How do you grip a surface where greasy side chains sit among lysines? A partner has to cover the nonpolar parts while accommodating long, flexible, positively charged neighbours. That is the problem posed by this site on the large ribosomal subunit protein bL9 from Candidatus Falkowbacteria.

Here is the target: MVSNQYMKVVILKNDSKLGMVGDIKNVSDGYAINFLFPQKLAAAATPVNIAIAAKLNKERAEKKGKPAAMAHSLSQKLAGQILNFKEKADQSGTFFASVTKERIASELKKKGIVVKSKKIKLSSPIKQAGSFDVPVAVSSGQVITIKVVAVND

And here is our starting minibinder, 92 residues long: SEADRAIFMDALTIFILLLAPIFRRNDIDDDELDKVIDKAIALDSLDEIEELAEEVLEEFPDLDDEDKEELRRFIRGVRRLARRVRRRRRRR

A model of the two together, with the target as the first chain:
């Protein structure tokens, strides 16, 4: 039977027509060889590529509903949050223990708000007294700003 | 050669398929992944793949330690592969 004019490919670039990175698609041989492979939009579905793609697709399926629901709840909990830090400082006003994003995450956790420290957009640790607006990423493209108030103890 | 191009395409494919789950586990937007993939598909050599992978480590310093190490292992593997390809091309 000469009917196998299709092959499986793994998508390498998100595209509205082709799908997402890691998707396995059955496409015509000519389309793959003359269009997809030369432009590096897909690769042949080797056992290694299939295994990696399967892991990616499983991770997508497990988190599809959770990130959206978590982001909504997290936004509500973060809105209007004010975190207070009392820190001892040296003679120049520099805190002995700086306020890091890890410490901010820990204080949020004490309030029942679980946020990974990498989602807290603090470019450098807070080492002096002040009021700081700290962005927190809660979903793709959504940021809630919290206030961090650090005072000299 | 075709053998060298196949080696390059395999490395590029593994890089992209490694990178996508790393970005997702670290909650990095698909837009950021698309930008890196656009750079990746424009590459023509194993050395360029290595450079882009190192750039990812620099641009995303907050990646989980396990994910950083996975990417570093990939970088070491590509570096060794690139040296092997260069030695095979070189004639005495």
């Amino acid at each position: 039977m000469v009917s196998n004019q299709y092959m499986k490919v793994v998508i390498l670039k998100n595209d509205s027509k082709l799908g997402m990175v890691g998707d396995i698609k059955n496409v015509s041989d000519g389309y793959a060889i003359n269009f997809l492979f030369p432009q590096k939009l897909a690769a042949a579905a080797t056992p290694v590529n299939i295994a990696i793609a399967a892991k990616l697709n499983k991770e997508r399926a497990e988190k599809k509903g959770k990130p959206a629901a978590m982001a909504h709840s997290l936004s509500q909990k973060l809105a209007g949050q004010i975190l207070n830090f009392k820190e001892k400082a040296d003679q120049s006003g520099t805190f002995f223990a700086s306020v890091t994003k890890e410490r901010i995450a820990s204080e949020l956790k004490k309030k029942g708000i679980v946020v990974k420290s990498k989602k807290i957009k603090l470019s450098s640790p807070i080492k002096q007294a002040g009021s700081f607006d700290v962005p927190v990423a809660v979903s793709s493209g959504q940021v809630i700003t919290i206030k961090v108030v650090a005072v000299n103890d | 050669s075709e053998a060298d191009r196949a080696i390059f395409m395999d490395a590029l494919t593994i890089f992209i398929l490694l990178l996508a789950p790393i970005f997702r586990r670290n909650d990095i937007d698909d837009d950021e992944l698309d930008k890196v993939i656009d750079k990746a598909i424009a590459l023509d050599s194993l050395d360029e793949i290595e450079e882009l992978a190192e750039e990812v480590l620099e641009e995303f310093p907050d990646l989980d330690d396990e994910d950083k190490e996975e990417l570093r292992r990939f970088i070491r593997g590509v570096r060794r592969l690139a040296r092997r390809v260069r030695r095979r091309r070189r004639r005495r």

The binder's first helix lies against the target's V10, L12, I52 and L56, while acidic residues in its second helix and loops meet lysines such as the target's K13, K40 and K119. Every structure and every change in binding you will hear about is computed, not measured. A script picks the mutations, and each mutant is compared with the best design so far, the incumbent.

## Positions 16 and 20

We begin with I16D+A20Y, probably a far worse binder. In the incumbent, these first-helix residues rest on the target's L12 and L56, respectively. The mutant cannot be placed on the target with confidence, so we have no new contacts to read. A charge against leucine could be costly, and tyrosine could be too large for the alanine's space, but we cannot divide the blame.

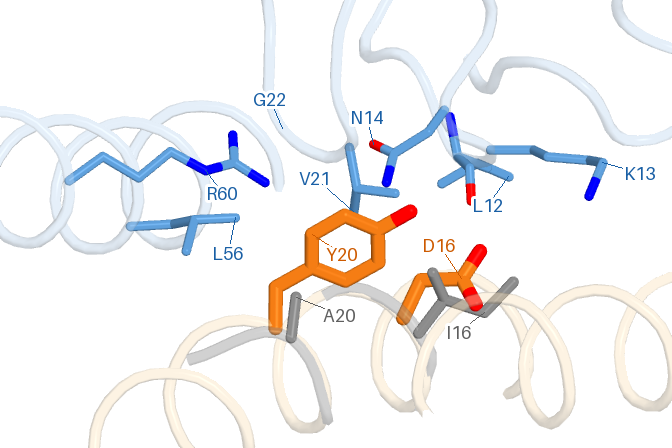
I16D+A20Y laid onto the earlier pose near the target's L12, V21 and L56, with old side chains gray, new ones orange and target residues blue. Each close-up shows one of several predicted models, with close polar atoms joined by dashes; the text follows the consensus of the predictions, so the two can differ.

## Positions 12 and 20

The predicted outcome of L12I+A20P is no real change in binding. Binder position 12 loses its contact with the target's K40, while the proline keeps L56 and adds V21. Elsewhere, the binder's I41 picks up the target's K13, and its D27 loses a salt bridge to K116. Gains and losses may cancel, and we keep the incumbent.

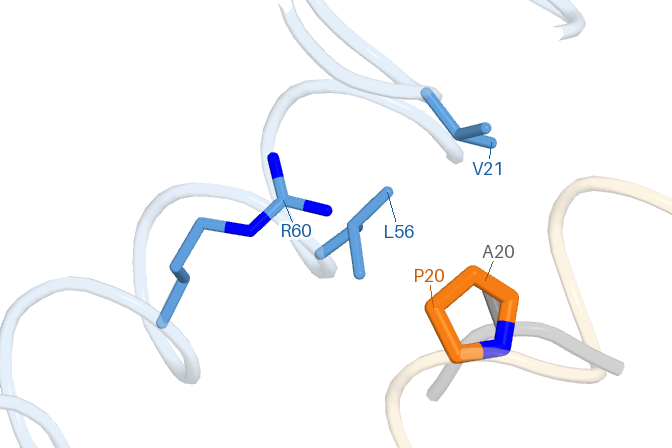
A20P beside the target's V21, L56 and R60.

## Positions 29 and 34

With D29H+D34L, predicted binding moves downward. The binder's loop residue D29 had touched the target's S140, and D34, in the second helix, had grazed K13 and N14. No reliable pose emerges for the mutant. Removing two acids may weaken the attraction to a lysine-rich surface, though neither mutation is tested alone.

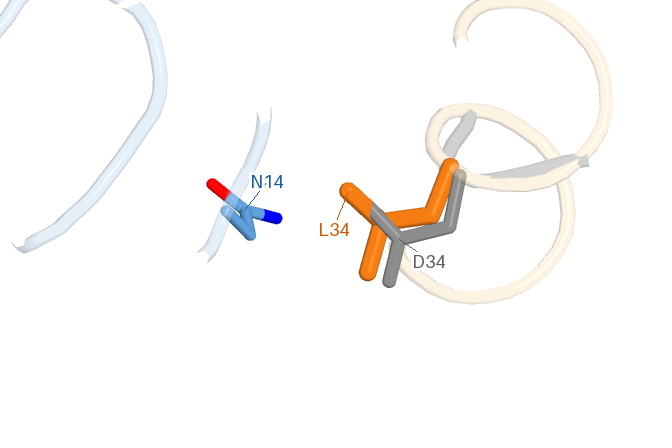
D34L laid onto the earlier pose, next to the target's N14.

## Position 24

For R24P, the calculation suggests far better binding. The old arginine, late in the first helix, lies against the target's R60, putting two positive charges together. Proline merely brushes the target's K63. With so little new contact, the likely benefit is relief of repulsion, although proline may also reshape this end of the helix. This mutant becomes the incumbent.

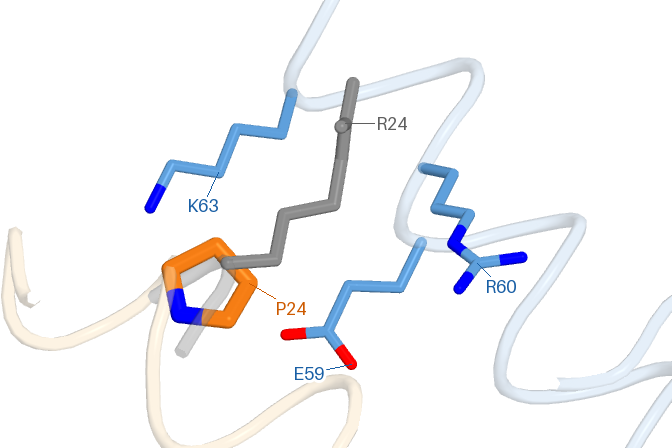
R24P with the target's E59, R60 and K63.

## Position 21

Next comes P21R, probably a better binder. Proline here touches only the target's L56. Arginine keeps that contact, lies along K55 and forms a salt bridge with E59. Notice how local the chemistry is: three residues from the arginine we just removed, this one finds an acidic partner, which plausibly explains the gain. We carry P21R forward alongside R24P.

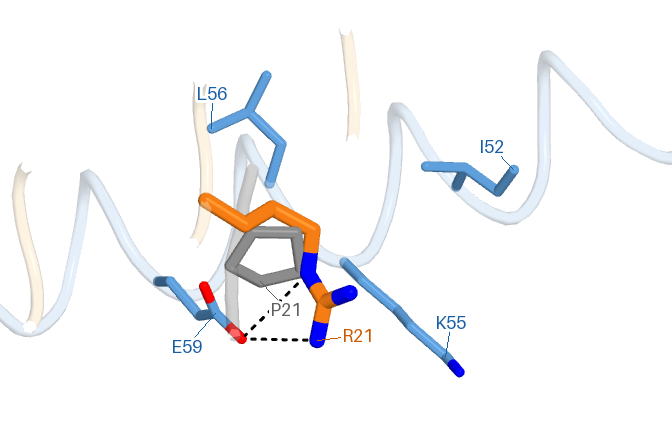
P21R among the target's I52, K55, L56 and E59.

## Position 8

F8E leaves predicted binding essentially unchanged. The phenylalanine, early in the first helix, only skims the target's K40. You might expect glutamate to pair with that lysine, but it makes no lasting contact. A nearby opposite charge does not guarantee a salt bridge, and the incumbent stays.

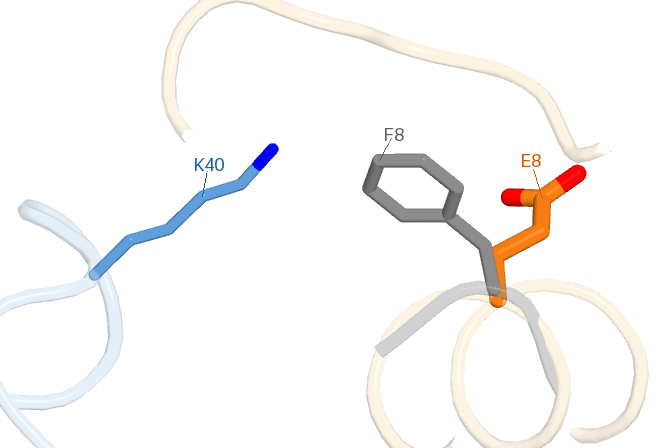
F8E near the target's K40.

## Position 92

After R92Q, modelled binding moves neither up nor down. This is the binder's last residue, and neither arginine nor glutamine engages the target steadily. A charge away from the interface seems to matter little, so we leave it as it was.

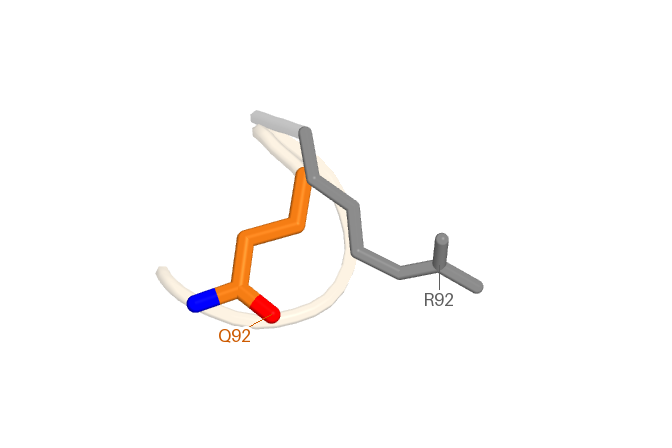
R92Q, with the old binder laid onto the new pose and no target residue close enough to draw.

## Position 62

The prediction for D62E suggests about the same binding. In the current incumbent, this loop aspartate rests against the target's K118. The longer glutamate hardly reaches that lysine, and the binder's D64 loses its salt bridge to K116. These loop contacts appear to count for little, and we keep aspartate.

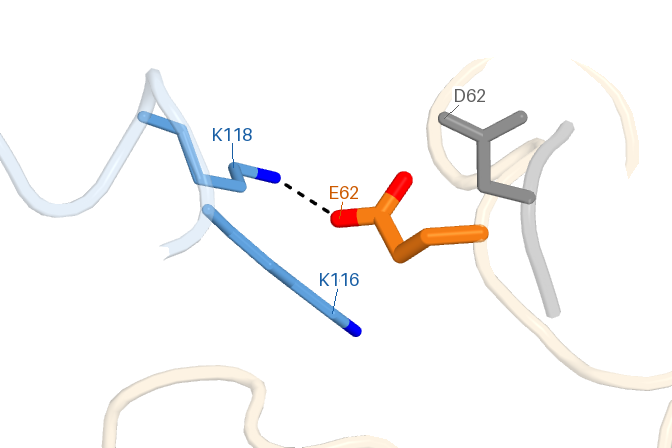
D62E near the target's K116 and K118, with the old binder laid onto the new pose.

## Position 12

Now L12A, probably a worse binder. The binder's leucine lies against the target's K40, whose hydrocarbon stem offers a nonpolar surface, and alanine loses that contact. But recall that isoleucine lost it too, in a paired mutant with no predicted penalty, so the contact alone cannot explain this. Perhaps nonpolar bulk here also supports the binder's own packing. Leucine stays.

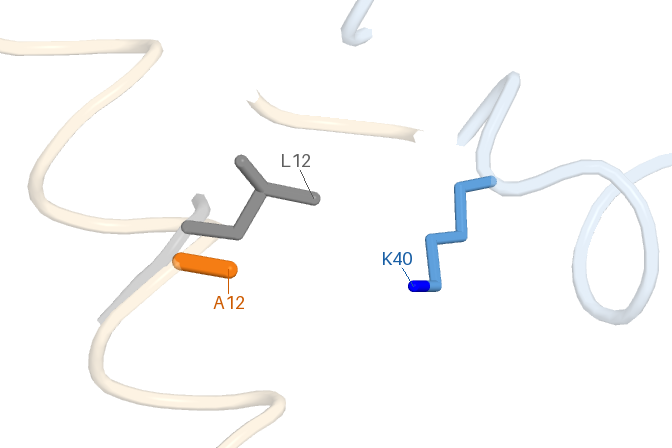
The binder's L12A beside the target's K40.

## Position 63

The expected result of L63N is no real change in binding. Neither side chain at this loop position holds a contact with the target. Next door, the binder's D64 again lets go of the target's K116 without apparent cost. We do not adopt the mutation.

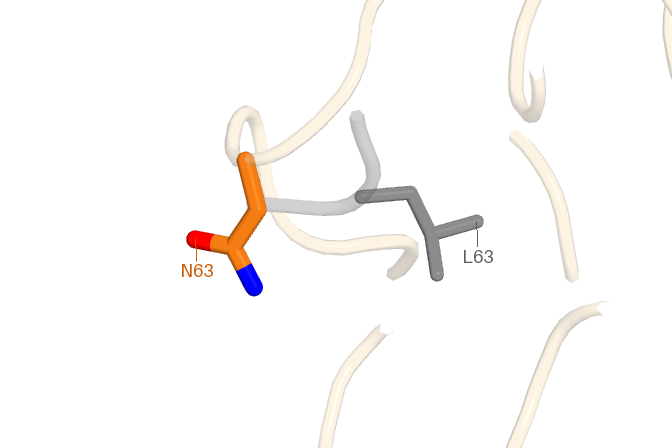
L63N, with the old binder laid onto the new pose and no target residue within drawing range.

## Position 29

With D29E, predicted binding stays about level. By now the binder's D29 has no steady contact with the target's S140 or anything else, and glutamate finds none either. Since the charge is preserved, we learn little about why D29H+D34L fared as it did. The incumbent remains.

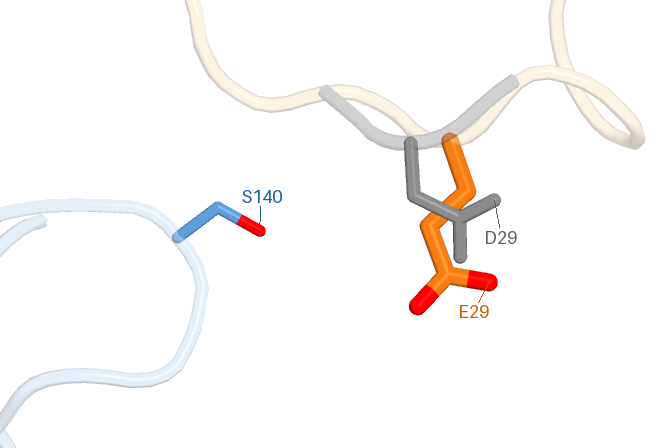
D29E with the target's S140.

## Positions 17 and 37

Modelling L17W+I37W suggests far poorer binding. The binder's L17 nestles against the target's V10 and I52, and its I37, in the second helix, leans on K13. With both tryptophans present, there is no trustworthy pose. Their large, rigid rings may crowd a close-fitting interface, but either or both could be responsible. We discard the pair.

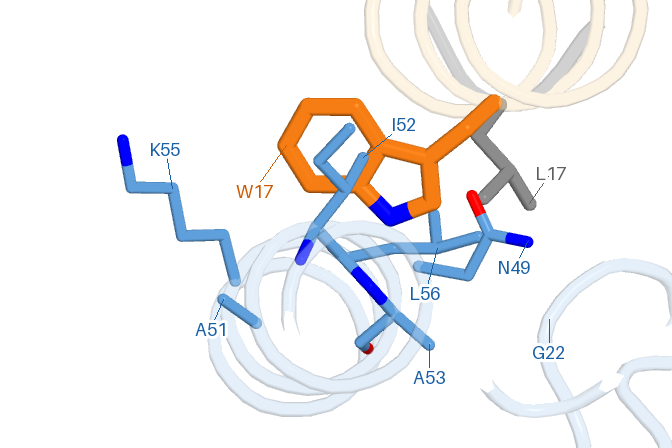
L17W laid onto the earlier pose, among target residues including N49, I52 and L56.

## Position 9

Then we have M9W, probably a worse binder. Methionine, in the first helix, touches the target's K40, and tryptophan keeps that contact and adds A43. The bridge from the binder's D64 to the target's K116 disappears, but it also disappeared in neutral mutants. The contacts therefore leave the decline unexplained, though a flexible chain may simply fit better than a ring. We retain methionine.

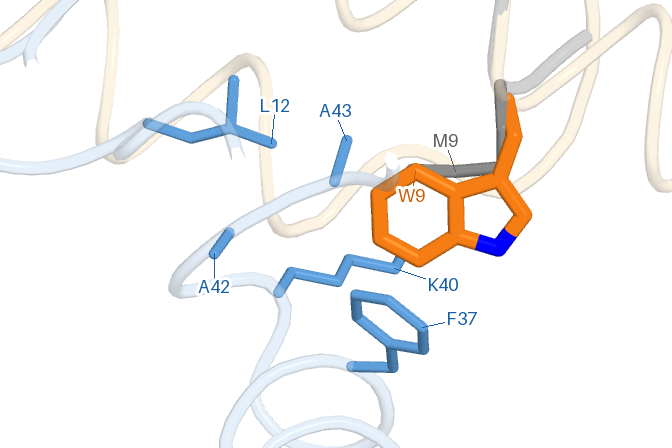
M9W near the target's L12, F37, K40 and A43.

## Position 41

I41V yields no appreciable change in predicted binding. Both residues, in the second helix, touch the target's K13 and K40, and both make a backbone hydrogen bond to K40. Isoleucine's extra carbon seems dispensable, but removing it brings no advantage, so the incumbent stands.

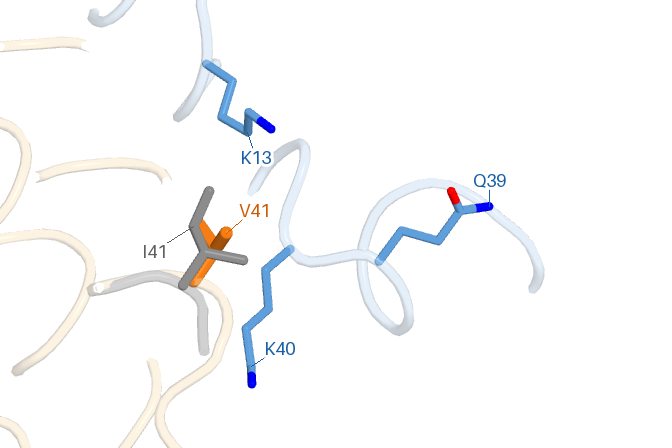
I41V beside the target's K13, Q39 and K40.

## Positions 18 and 41

With L18T+I41R, predicted binding moves upward. Binder position 18, in the first helix, has no steady target contact before or after. Arginine at 41 preserves the isoleucine's contacts and adds hydrogen bonds to the backbone of the target's Q39 and K40. It also brings a positive charge near K13, a cost those bonds may outweigh. That is an appealing explanation, but threonine could contribute indirectly, so the credit goes to the pair and we keep both.

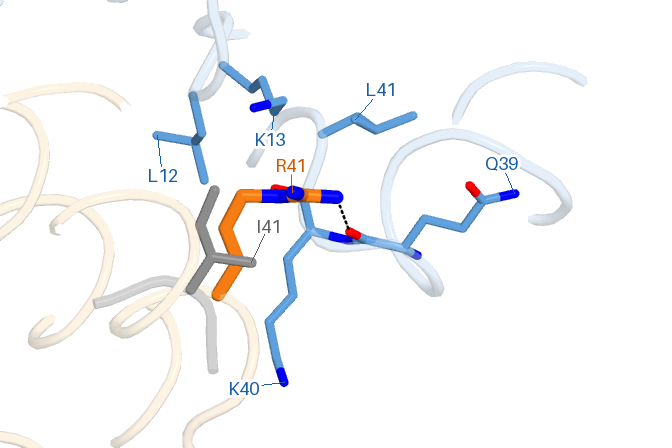
I41R among the target's L12, K13, Q39, K40 and L41.

## What this target wants

Our best design carries L18T+P21R+R24P+I41R. It has a confidently modelled interface and is predicted to bind far better than the starting design.

Here is its sequence: SEADRAIFMDALTIFILTLARIFPRNDIDDDELDKVIDKARALDSLDEIEELAEEVLEEFPDLDDEDKEELRRFIRGVRRLARRVRRRRRRR

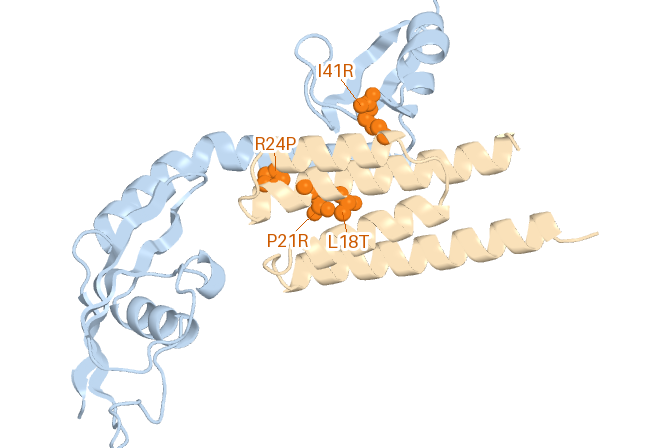
The final complex, with the target pale blue, the binder pale orange and the side chains that differ from the start as orange spheres.

The predictions favor a first helix with a nonpolar face of moderate bulk. The binder's I16 covers the target's L12, its L17 meets V10 and I52, and a compact residue at 20 fits against V21 and L56. Around the target's K40, they favor the binder's flexible M9 and a side chain of about leucine's size at 12.

At the edges, they favor charges matched to their local partners. Arginine at binder position 21 reaches the target's E59, as does the binder's R25, while position 24 does better with proline than with an arginine beside the target's R60. Arginine at 41, tested together with T18, offers hydrogen bonds to the target's backbone. The binder's D27, D38 and D44 pair with the target's K119, K13 and K40, respectively, although those acids are never mutated here.

The predictions argue against tryptophan at binder position 9 and alanine at 12, and against the pairs I16D+A20Y, L17W+I37W and D29H+D34L. The substitutions tried at 8, 62, 63 and 92 make little difference. Overall, the predictions favor keeping the nonpolar face snug and giving each long, charged side chain at the interface a partner it can reach.